Engineer: The site on this MuT/NUDIX protein mixes greasy side chains, hydroxyls and positive charges across a helix and neighbouring strands. How does a nanobody cover such a surface while compensating polar groups for the water they lose?

The target sequence is: MLKIRKRRRSTAIIETPRGILVVAGRRGLYVLPGGGTNKGESITQAIVRELKEETGLIVTGARFLFEHAGHVQRAYSGIYFKDYHTVYLIKASGIARPLNEVKYINYYSPDSEIKLSRTTKEIIDRFYEFKRTII

The starting nanobody is: QVQLVESGGGLVQPGGSLRLSCAASGFTVSDYFMSWVRQAPGEGFEWVSSIFGGVQNNDGDSAKGRFTTSRDDAKNTLYLQMSNLQPEDTGVYYCATGWWYGDLSSIESWGQGTQVTVSS

Backbone model:
């Protein structure tokens, strides 16, 4: 019987005058900053850690936006995963820099030609819709 | 309903200590950016500290190094440990769900406040 493991991931929307902060590794595929939890780590601890590790940014504000279900994926072990993103609107201080596994930083707007992952595009589209509905 | 109830205020001498508590209901404290904000008599509001993901923000306040924010997740309660209190720390202390440090417009819920008076 096929078993799908659910994984919690932290995901940050950082809105700046230049657009929404996105990061990429060497492949140049941009994603929202964030990641999975380490053992014993809460989702809010993970987003604080990931932002500092990936960009050097310090969280100065955080508002929960929504949960976003990713797509079913298969690991090399044969286990199926479905990532669940806990999406926060984040305010941060400092200057974002590519750190550790991040090689590129960019700022996304609807007019950008930035290559986003499928899930990142979905989350950003929901954020824009969320803003229009709230405002 | 979101509810925040502060307690632990009182009269202390300069150099004294107090621990403020904020009992929260209607939401889980550890999932949110939580803040302490104060107001001295006749003054505006001043951000004291915030906590999110186990990390405290307290830049730019006069209490730097003297106050520690923590929480007890089992009790859904936020704490402010204040030490070496001075007369300028006198005011009403509020627990708040302000999600952007230093931006009063980000505050969605306030407690009723607890009075702290530091007097020789």
């Amino acid at each position: 019987m096929l078993k799908i493991r659910k994984r919690r991931r932290s995901t940050a929307i950082i809105e700046t005058p230049r657009g929404i902060l996105v990061v990429a590794g060497r492949r140049g595929l941009y994603v929202l900053p964030g990641g999975g939890t380490n053992k014993g780590e809460s989702i809010t601890q993970a987003i604080v850690r990931e932002l500092k590790e990936e960009t050097g940014l310090i969280v100065t504000g955080a508002r929960f936006l929504f949960e976003h279900a990713g797509h079913v994926q298969r690991a090399y072990s044969g286990i199926y995963f479905k990532d669940y993103h806990t999406v926060y609107l984040i305010k941060a201080s400092g200057i974002a820099r590519p750190l550790n596994e991040v090689k590129y930083i960019n700022y996304y707007s609807p007019d950008s030609e930035i290559k986003l992952s499928r899930t990142t595009k979905e989350i950003i589209d929901r954020f824009y819709e969320f803003k229009r509905t709230i405002i | 309903q979101v509810q925040l109830v502060e307690s632990g205020g009182g009269l202390v001498q300069p150099g004294g200590s107090l621990r403020l508590s904020c009992a929260a209901s209607g939401f889980t404290v550890s999932d949110y950016f939580m803040s302490w904000v104060r107001q001295a008599p006749g003054e505006g509001f001043e951000w004291v500290s915030s906590i999110f993901g186990g990390v405290q923000n307290n830049d730019g306040d006069s209490a730097k190094g003297r106050f520690t924010t923590s929480r007890d997740d089992a009790k859904n309660t936020l704490y402010l440990q204040m030490s070496n209190l001075q007369p300028e720390d006198t005011g009403v202390y509020y627990c708040a769900t302000g999600w952007w440090y230093g931006d009063l417009s980000s505050i969605e819920s306030w407690g009723q406040g607890t009075q702290v008076t530091v007097s020789s």

Analyst: Every structure and outcome here is a computed prediction, with no experimental test behind it. Numbering runs sequentially along each chain, not by an antibody scheme, and all substitutions are in the binder.

Engineer: The backbone of binder Asp31 hydrogen-bonds to target Tyr88, and binder Asn57 bonds to the backbone of target Val59. Is Asp31Asn/Asn57Gln predicted to bind worse than the start?

Analyst: Yes, worse, and no reliable pose emerges. The longer glutamine may misplace its amide, though the lost charge could also matter. The start remains our template, the best design so far.

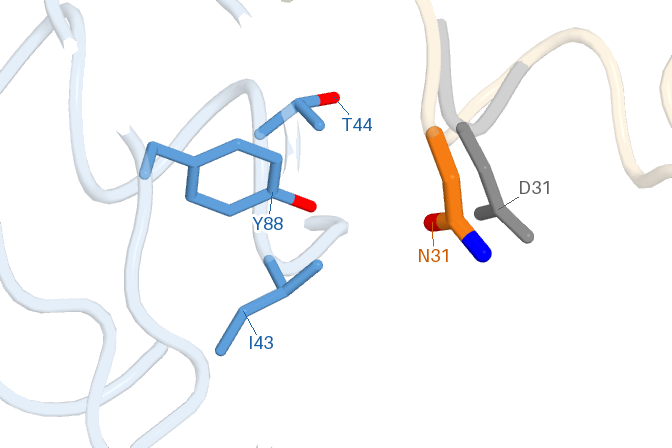
Asp31Asn is shown with the old side chain gray, the new one orange, and target Ile43, Thr44 and Tyr88 blue. Each close-up shows one of several predicted models, with close polar atoms joined by dashes; the description keeps to bonds found in a majority of the models.

Engineer: Binder Ser30 and Gly53 graze the target helix. Binder Trp99 pairs backbones with target Ala62 and lies against it, Arg63, Leu89 and Lys91. Does Ser30Asn/Gly53Lys/Trp99Asp disrupt modelled association?

Analyst: Yes, severely, leaving no trustworthy pose. Trading a broad ring for a small carboxylate plausibly removes much packing, but that change is not isolated.

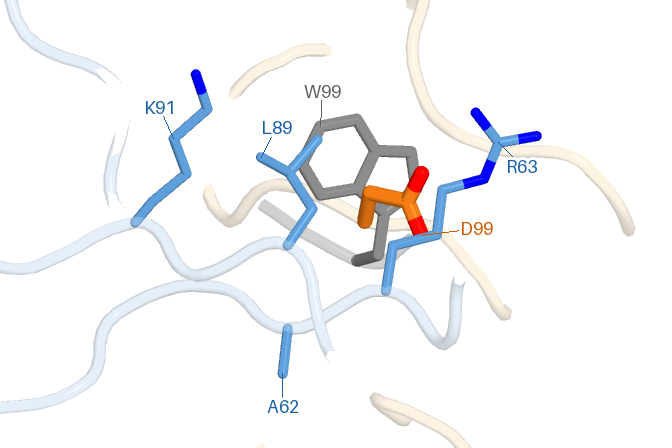
Trp99Asp is laid onto the earlier pose beside target Ala62, Arg63, Leu89 and Lys91.

Engineer: Binder Phe33 covers target Thr60, Gly61 and Ala62, while binder Trp100 meets target Lys91. Would Phe33Trp/Trp100Phe be expected to bind better or worse?

Analyst: Far worse, with no dependable pose. Both positions stay aromatic, so ring size or shape probably matters at one or both.

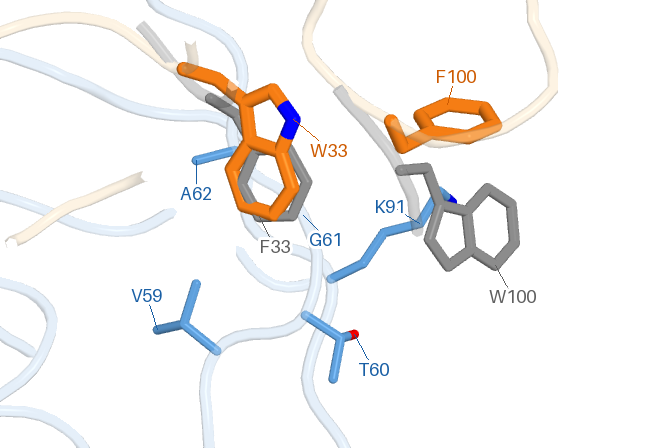
Phe33Trp/Trp100Phe appears with target Val59 through Ala62 and Lys91.

Engineer: Binder Ser30 brushes target Thr44, Asp31 bonds to target Tyr88, and Glu108 forms a salt bridge with target Arg63. Does Ser30Glu/Asp31Met/Glu108Asp lose or gain predicted affinity?

Analyst: It gains, and becomes the template. Glu30 hydrogen-bonds to target Ser42 and Thr44, adding packing and a backbone bond at Thr44. Met31 keeps the backbone bond and Asp108 the salt bridge. A carboxylate suits two hydroxyl donors, which may explain the gain, although any of the three could contribute.

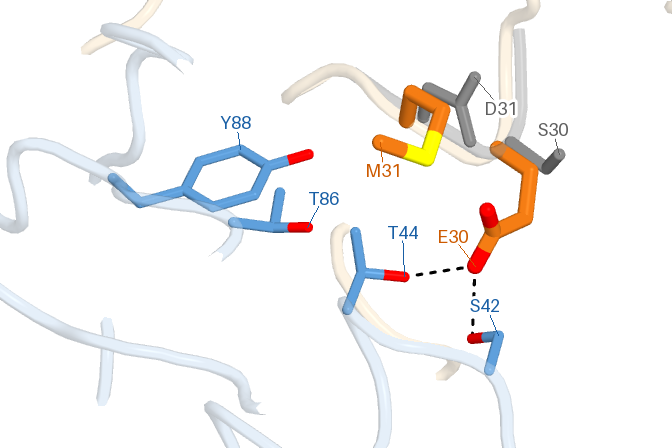
Ser30Glu/Asp31Met appears with target Ser42, Thr44, Thr86 and Tyr88.

Engineer: Glu30Ser/Asp108Tyr replaces the binder's partners for those hydroxyls and for target Arg63. Is this mutant predicted to bind worse than the template?

Analyst: Yes, far worse. Ser30 keeps only the backbone bond to target Thr44, and Tyr108 finds no lasting contact. Losing both carboxylates' interactions is the likely cost.

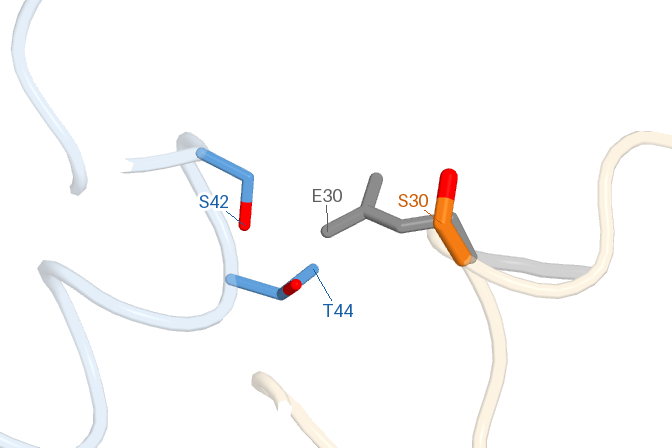
Glu30Ser is shown beside target Ser42 and Thr44.

Engineer: Binder Phe52, in CDR2, nestles among target Thr44, Ile47, Val48, Val59, Ala62 and Tyr88. Binder Trp100 rests on target Lys91. Does Phe52Leu/Trp100Val disrupt computed association?

Analyst: Yes, greatly. Leu52 loses target Ile47 and Tyr88, and Val100 hardly reaches the target. The smaller side chains probably leave nonpolar surface poorly covered.

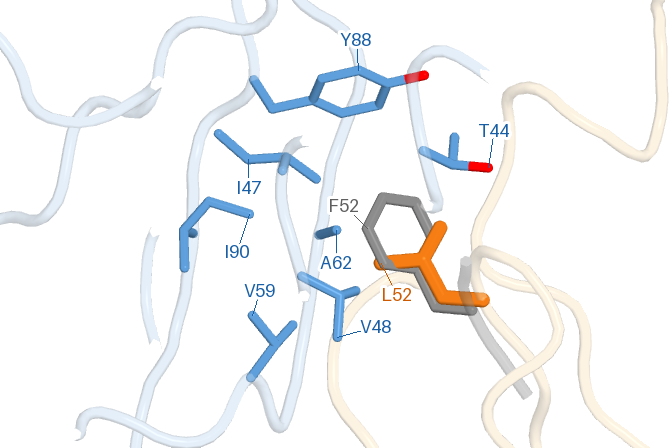
Phe52Leu is shown among target Thr44, Ile47, Val48, Val59, Ala62 and Tyr88.

Engineer: Binder Met31 bonds to target Tyr88, Phe33 spans target Thr60 through Ala62, and Ser106 skims target Arg63. Would Met31Ile/Phe33Leu/Ser106Thr bind better or worse in the model?

Analyst: Far worse. Ile31 adds packing against target Ile43 and Phe64, but Leu33 covers only target Gly61, Thr106 has no steady partner, and binder Glu30 loses its side-chain bonds. A flat ring may cover the exposed strand at glycine better than a branched chain.

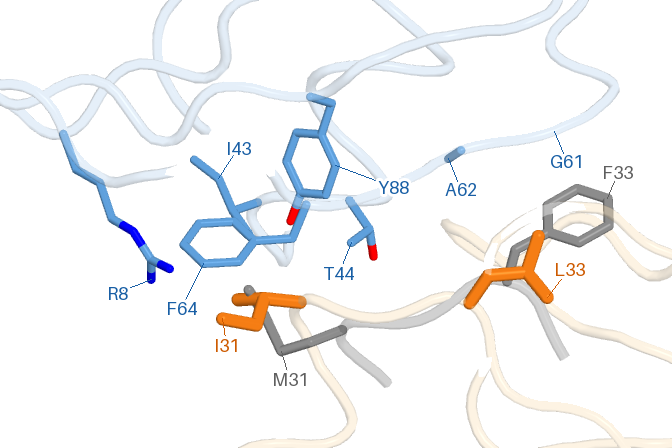
Met31Ile/Phe33Leu appears with target Ile43, Gly61, Ala62, Phe64 and Tyr88.

Engineer: In this template, binder Asn57 only grazes target Val59 and Thr60, while Trp100 leans on target Lys91. Does Asn57Ile/Trp100Ile lose or gain expected affinity?

Analyst: It gains, and both substitutions carry forward. Ile57 grazes target Val59, Ile100 still meets target Lys91, and binder Glu30 loses its packing against target Thr44. These contacts do not explain the improvement.

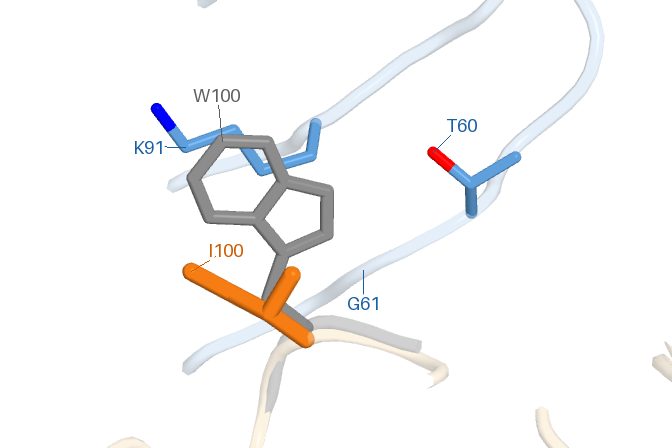
Trp100Ile is shown beside target Thr60, Gly61 and Lys91.

Engineer: Binder Glu30 bonds to target Ser42 and Thr44, Gly53 skims the target helix, and Ile57 brushes target Val59. Is Glu30Ile/Gly53Pro/Ile57Thr predicted to bind worse?

Analyst: Yes, much worse. Pro53 presses against target Thr44, but Ile30 makes no hydrogen bonds to the target and Thr57 has no stable contact. The lost bonds probably hurt, and proline may also constrain CDR2.

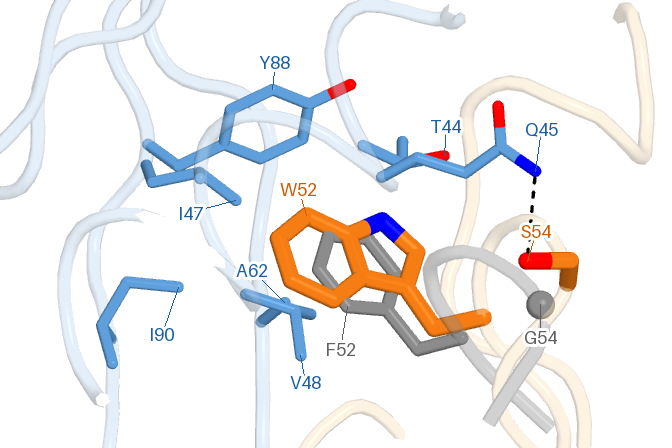
Glu30Ile and Gly53Pro appear with target Ser42, Thr44, Gln45 and Val48.

Engineer: Does that mutant directly follow Asn57Ile/Trp100Ile?

Analyst: No, one mutant made from the same template precedes it: Phe52Trp/Gly54Ser.

Engineer: Binder Phe52 sits in its nonpolar patch, and Gly54 grazes target Gln45. Does Phe52Trp/Gly54Ser disrupt modelled association?

Analyst: Yes, severely. Trp52 adds target Ile90 and Ser54 bonds to target Gln45, yet binder Glu30 loses all its hydrogen bonds to the target. The extra bulk may displace CDR1.

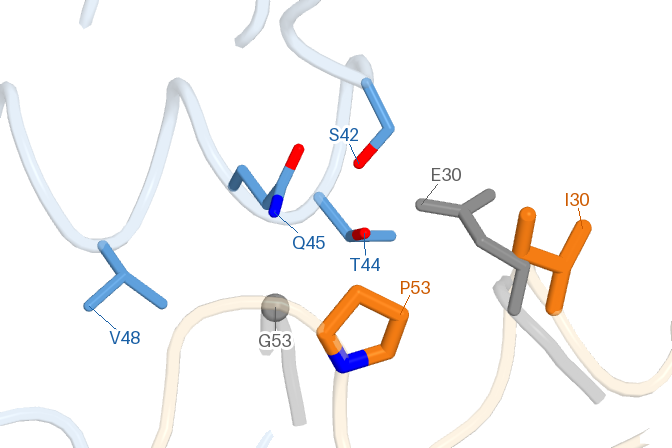
Gly53Pro/Glu30Ile is shown with target Ser42, Thr44, Gln45 and Val48.

Engineer: Binder Phe33 covers the target strand, and Phe52 bridges helix and strands. Would Phe33His/Phe52Leu be expected to bind better or worse?

Analyst: Worse. His33 bonds to the backbone of target Ala62, but binder Trp99 loses its own bond there. Leu52 gives up target Ile47, Val59 and Tyr88, and binder Glu30 loses its side-chain bonds. The new bond apparently cannot repay these losses.

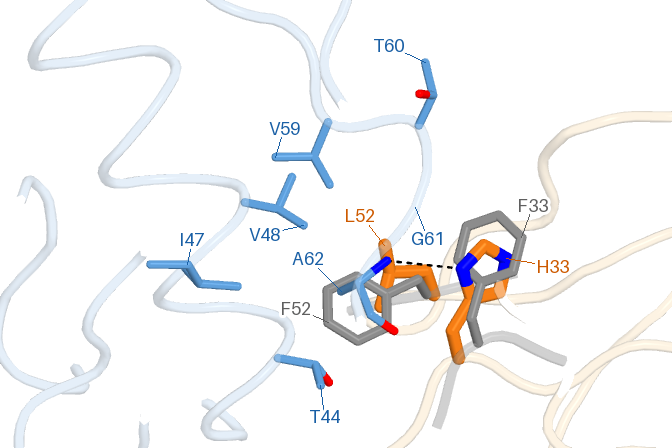
Phe33His/Phe52Leu appears with target Thr44, Ile47, Val48 and Val59 through Ala62.

Engineer: Phe33Gly/Phe52Gln/Ile57Ala changes those same rings and the light contact with target Val59. Does it lose or gain predicted affinity?

Analyst: It loses heavily, with no credible pose. Removing both rings probably strips out much of the nonpolar core.

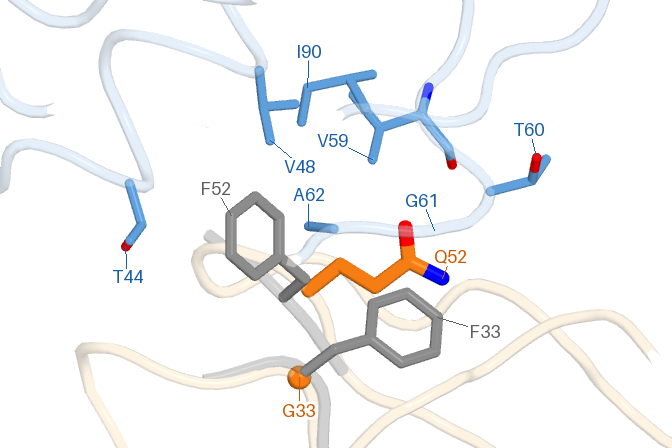
Phe33Gly/Phe52Gln is laid onto the earlier pose near target Thr44, Val48 and Val59 through Ala62.

Engineer: Binder Tyr32 and Gln56 have no steady target partners. Is Tyr32His/Gln56Glu predicted to bind worse?

Analyst: No, better, and it becomes the template. Neither new residue holds a target contact, and binder Phe52 loses target Ile47, so the contacts offer no explanation.

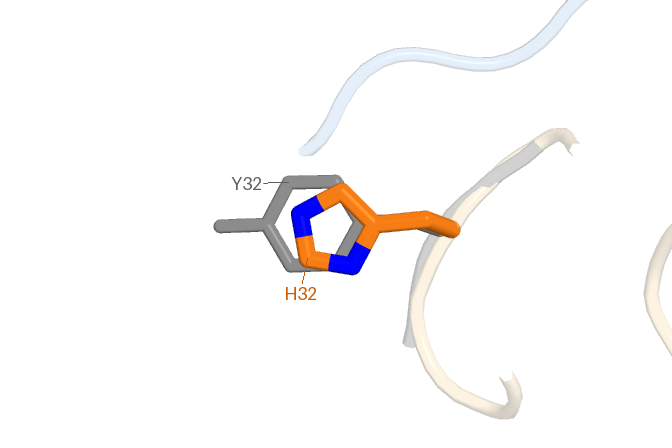
Tyr32His is shown with no target residue close enough to draw.

Engineer: Binder Val55 rests on target Val48, and Asp108 pairs with target Arg63. Does Val55Ile/Asp108Trp disrupt computed association?

Analyst: Yes, it does. Ile55 only brushes target Val48, and Trp108 finds no lasting partner. The missing salt bridge and looser packing are both plausible causes.

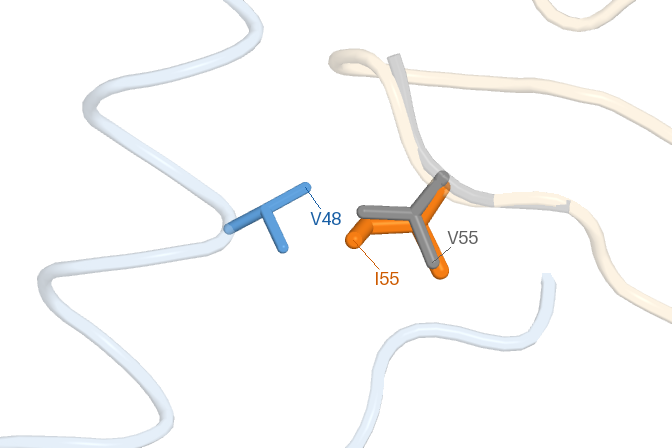
Val55Ile is shown beside target Val48.

Engineer: Binder Phe52 occupies its patch, while Tyr101 lies against target Thr60 and pairs backbones with it. Would Phe52Asn/Tyr101Leu bind better or worse in the model?

Analyst: Far worse. Asn52 merely skims target Thr44 and Gln45, and Leu101 keeps only the backbone bond. Binder Glu30 trades its hydroxyl partners for target Arg8. A small amide probably suits the greasy patch poorly.

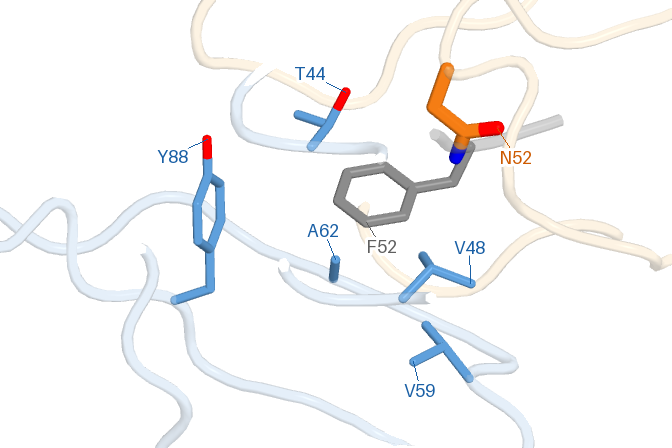
Phe52Asn is shown among target Thr44, Val48, Val59, Ala62 and Tyr88.

Engineer: Val55Pro/Tyr101Gly replaces the side chains lying on target Val48 and Thr60. Does it lose or gain expected affinity?

Analyst: It loses a great deal. Pro55 has no steady contact, and Gly101 retains just the backbone bond. Lost packing may be responsible, as may altered loop flexibility.

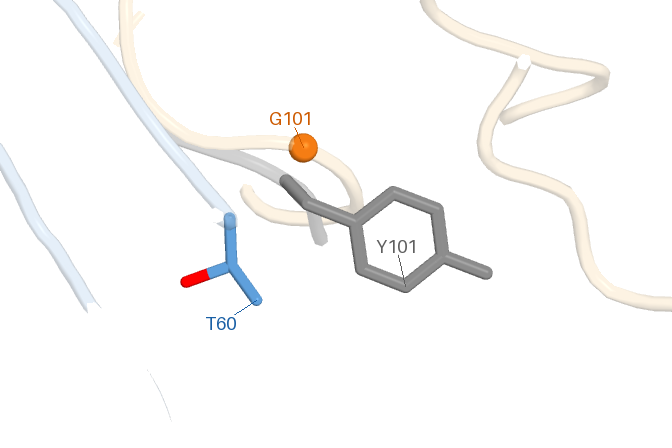
Tyr101Gly is shown beside target Thr60.

Engineer: Binder Phe52 spans the target's helix and strands, and Gly53 grazes target Thr44, Gln45 and Val48. Is Phe52Asn/Gly53Tyr predicted to bind worse?

Analyst: Yes, far worse, and the pose shifts. Asn52 bonds to target Thr44, Tyr53 meets target Thr60, and binder Glu30 turns to target Arg8. Losing the ring while adding bulk beside the helix may force the rearrangement.

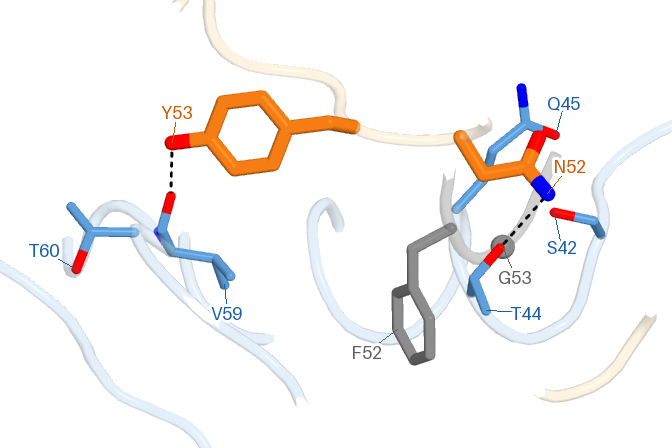
Phe52Asn/Gly53Tyr appears near target Thr44, Gln45 and Thr60, with the old binder laid onto the new pose.

Engineer: Binder Glu30 bonds to target Ser42 and Thr44, and Ile100 touches target Lys91. Does Glu30Arg/Ile100Phe disrupt modelled association?

Analyst: Yes, strongly. Phe100 still meets target Lys91. Arg30 rests against target Ser42 and keeps the backbone bond, but the side-chain bonds vanish. Arginine cannot accept hydrogen bonds as a carboxylate does, a likely cause, though Phe100 may contribute.

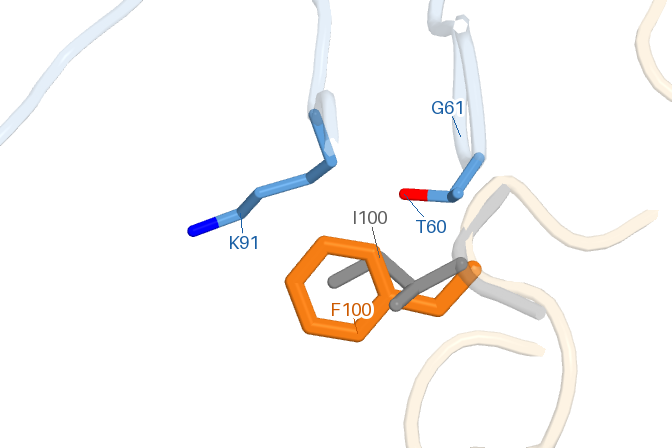
Ile100Phe is shown beside target Thr60, Gly61 and Lys91.

Engineer: Which design comes out best overall?

Analyst: The one carrying Ser30Glu/Asp31Met/Tyr32His/Gln56Glu/Asn57Ile/Trp100Ile/Glu108Asp. It is predicted to bind far better than the start, with a confidently modelled interface.

Its sequence is: QVQLVESGGGLVQPGGSLRLSCAASGFTVEMHFMSWVRQAPGEGFEWVSSIFGGVEINDGDSAKGRFTTSRDDAKNTLYLQMSNLQPEDTGVYYCATGWIYGDLSSIDSWGQGTQVTVSS

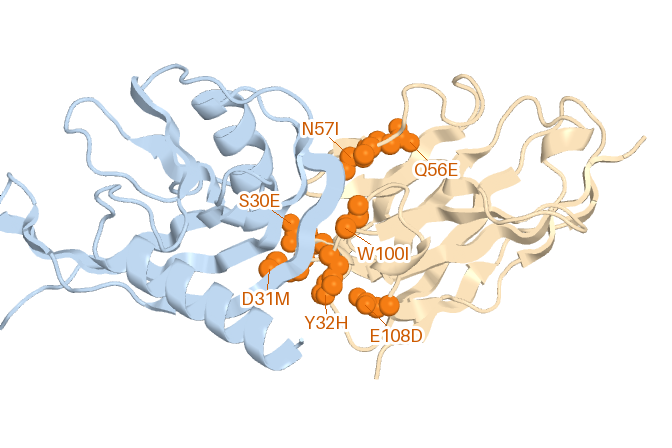
The whole final complex shows the target pale blue, the binder pale orange, and side chains differing from the start as orange spheres.

Engineer: What does this target want from a binder?

Analyst: The predictions favor a nonpolar core of matched shape: binder Phe52 between the target's helix and strands, Phe33 over target Gly61, and Val55 against target Val48. In CDR3, Trp99 and Tyr101 combine packing with backbone bonds to target Ala62 and Thr60, while Ile100 suffices against target Lys91. Around that core, they favor carboxylates at binder position 30, for target Ser42 and Thr44, and at 108, for target Arg63.

They disfavor resizing either phenylalanine, removing those carboxylates, or enlarging binder Gly53, even when new contacts appear. Because every mutant combines substitutions, each preference for a single position remains an inference.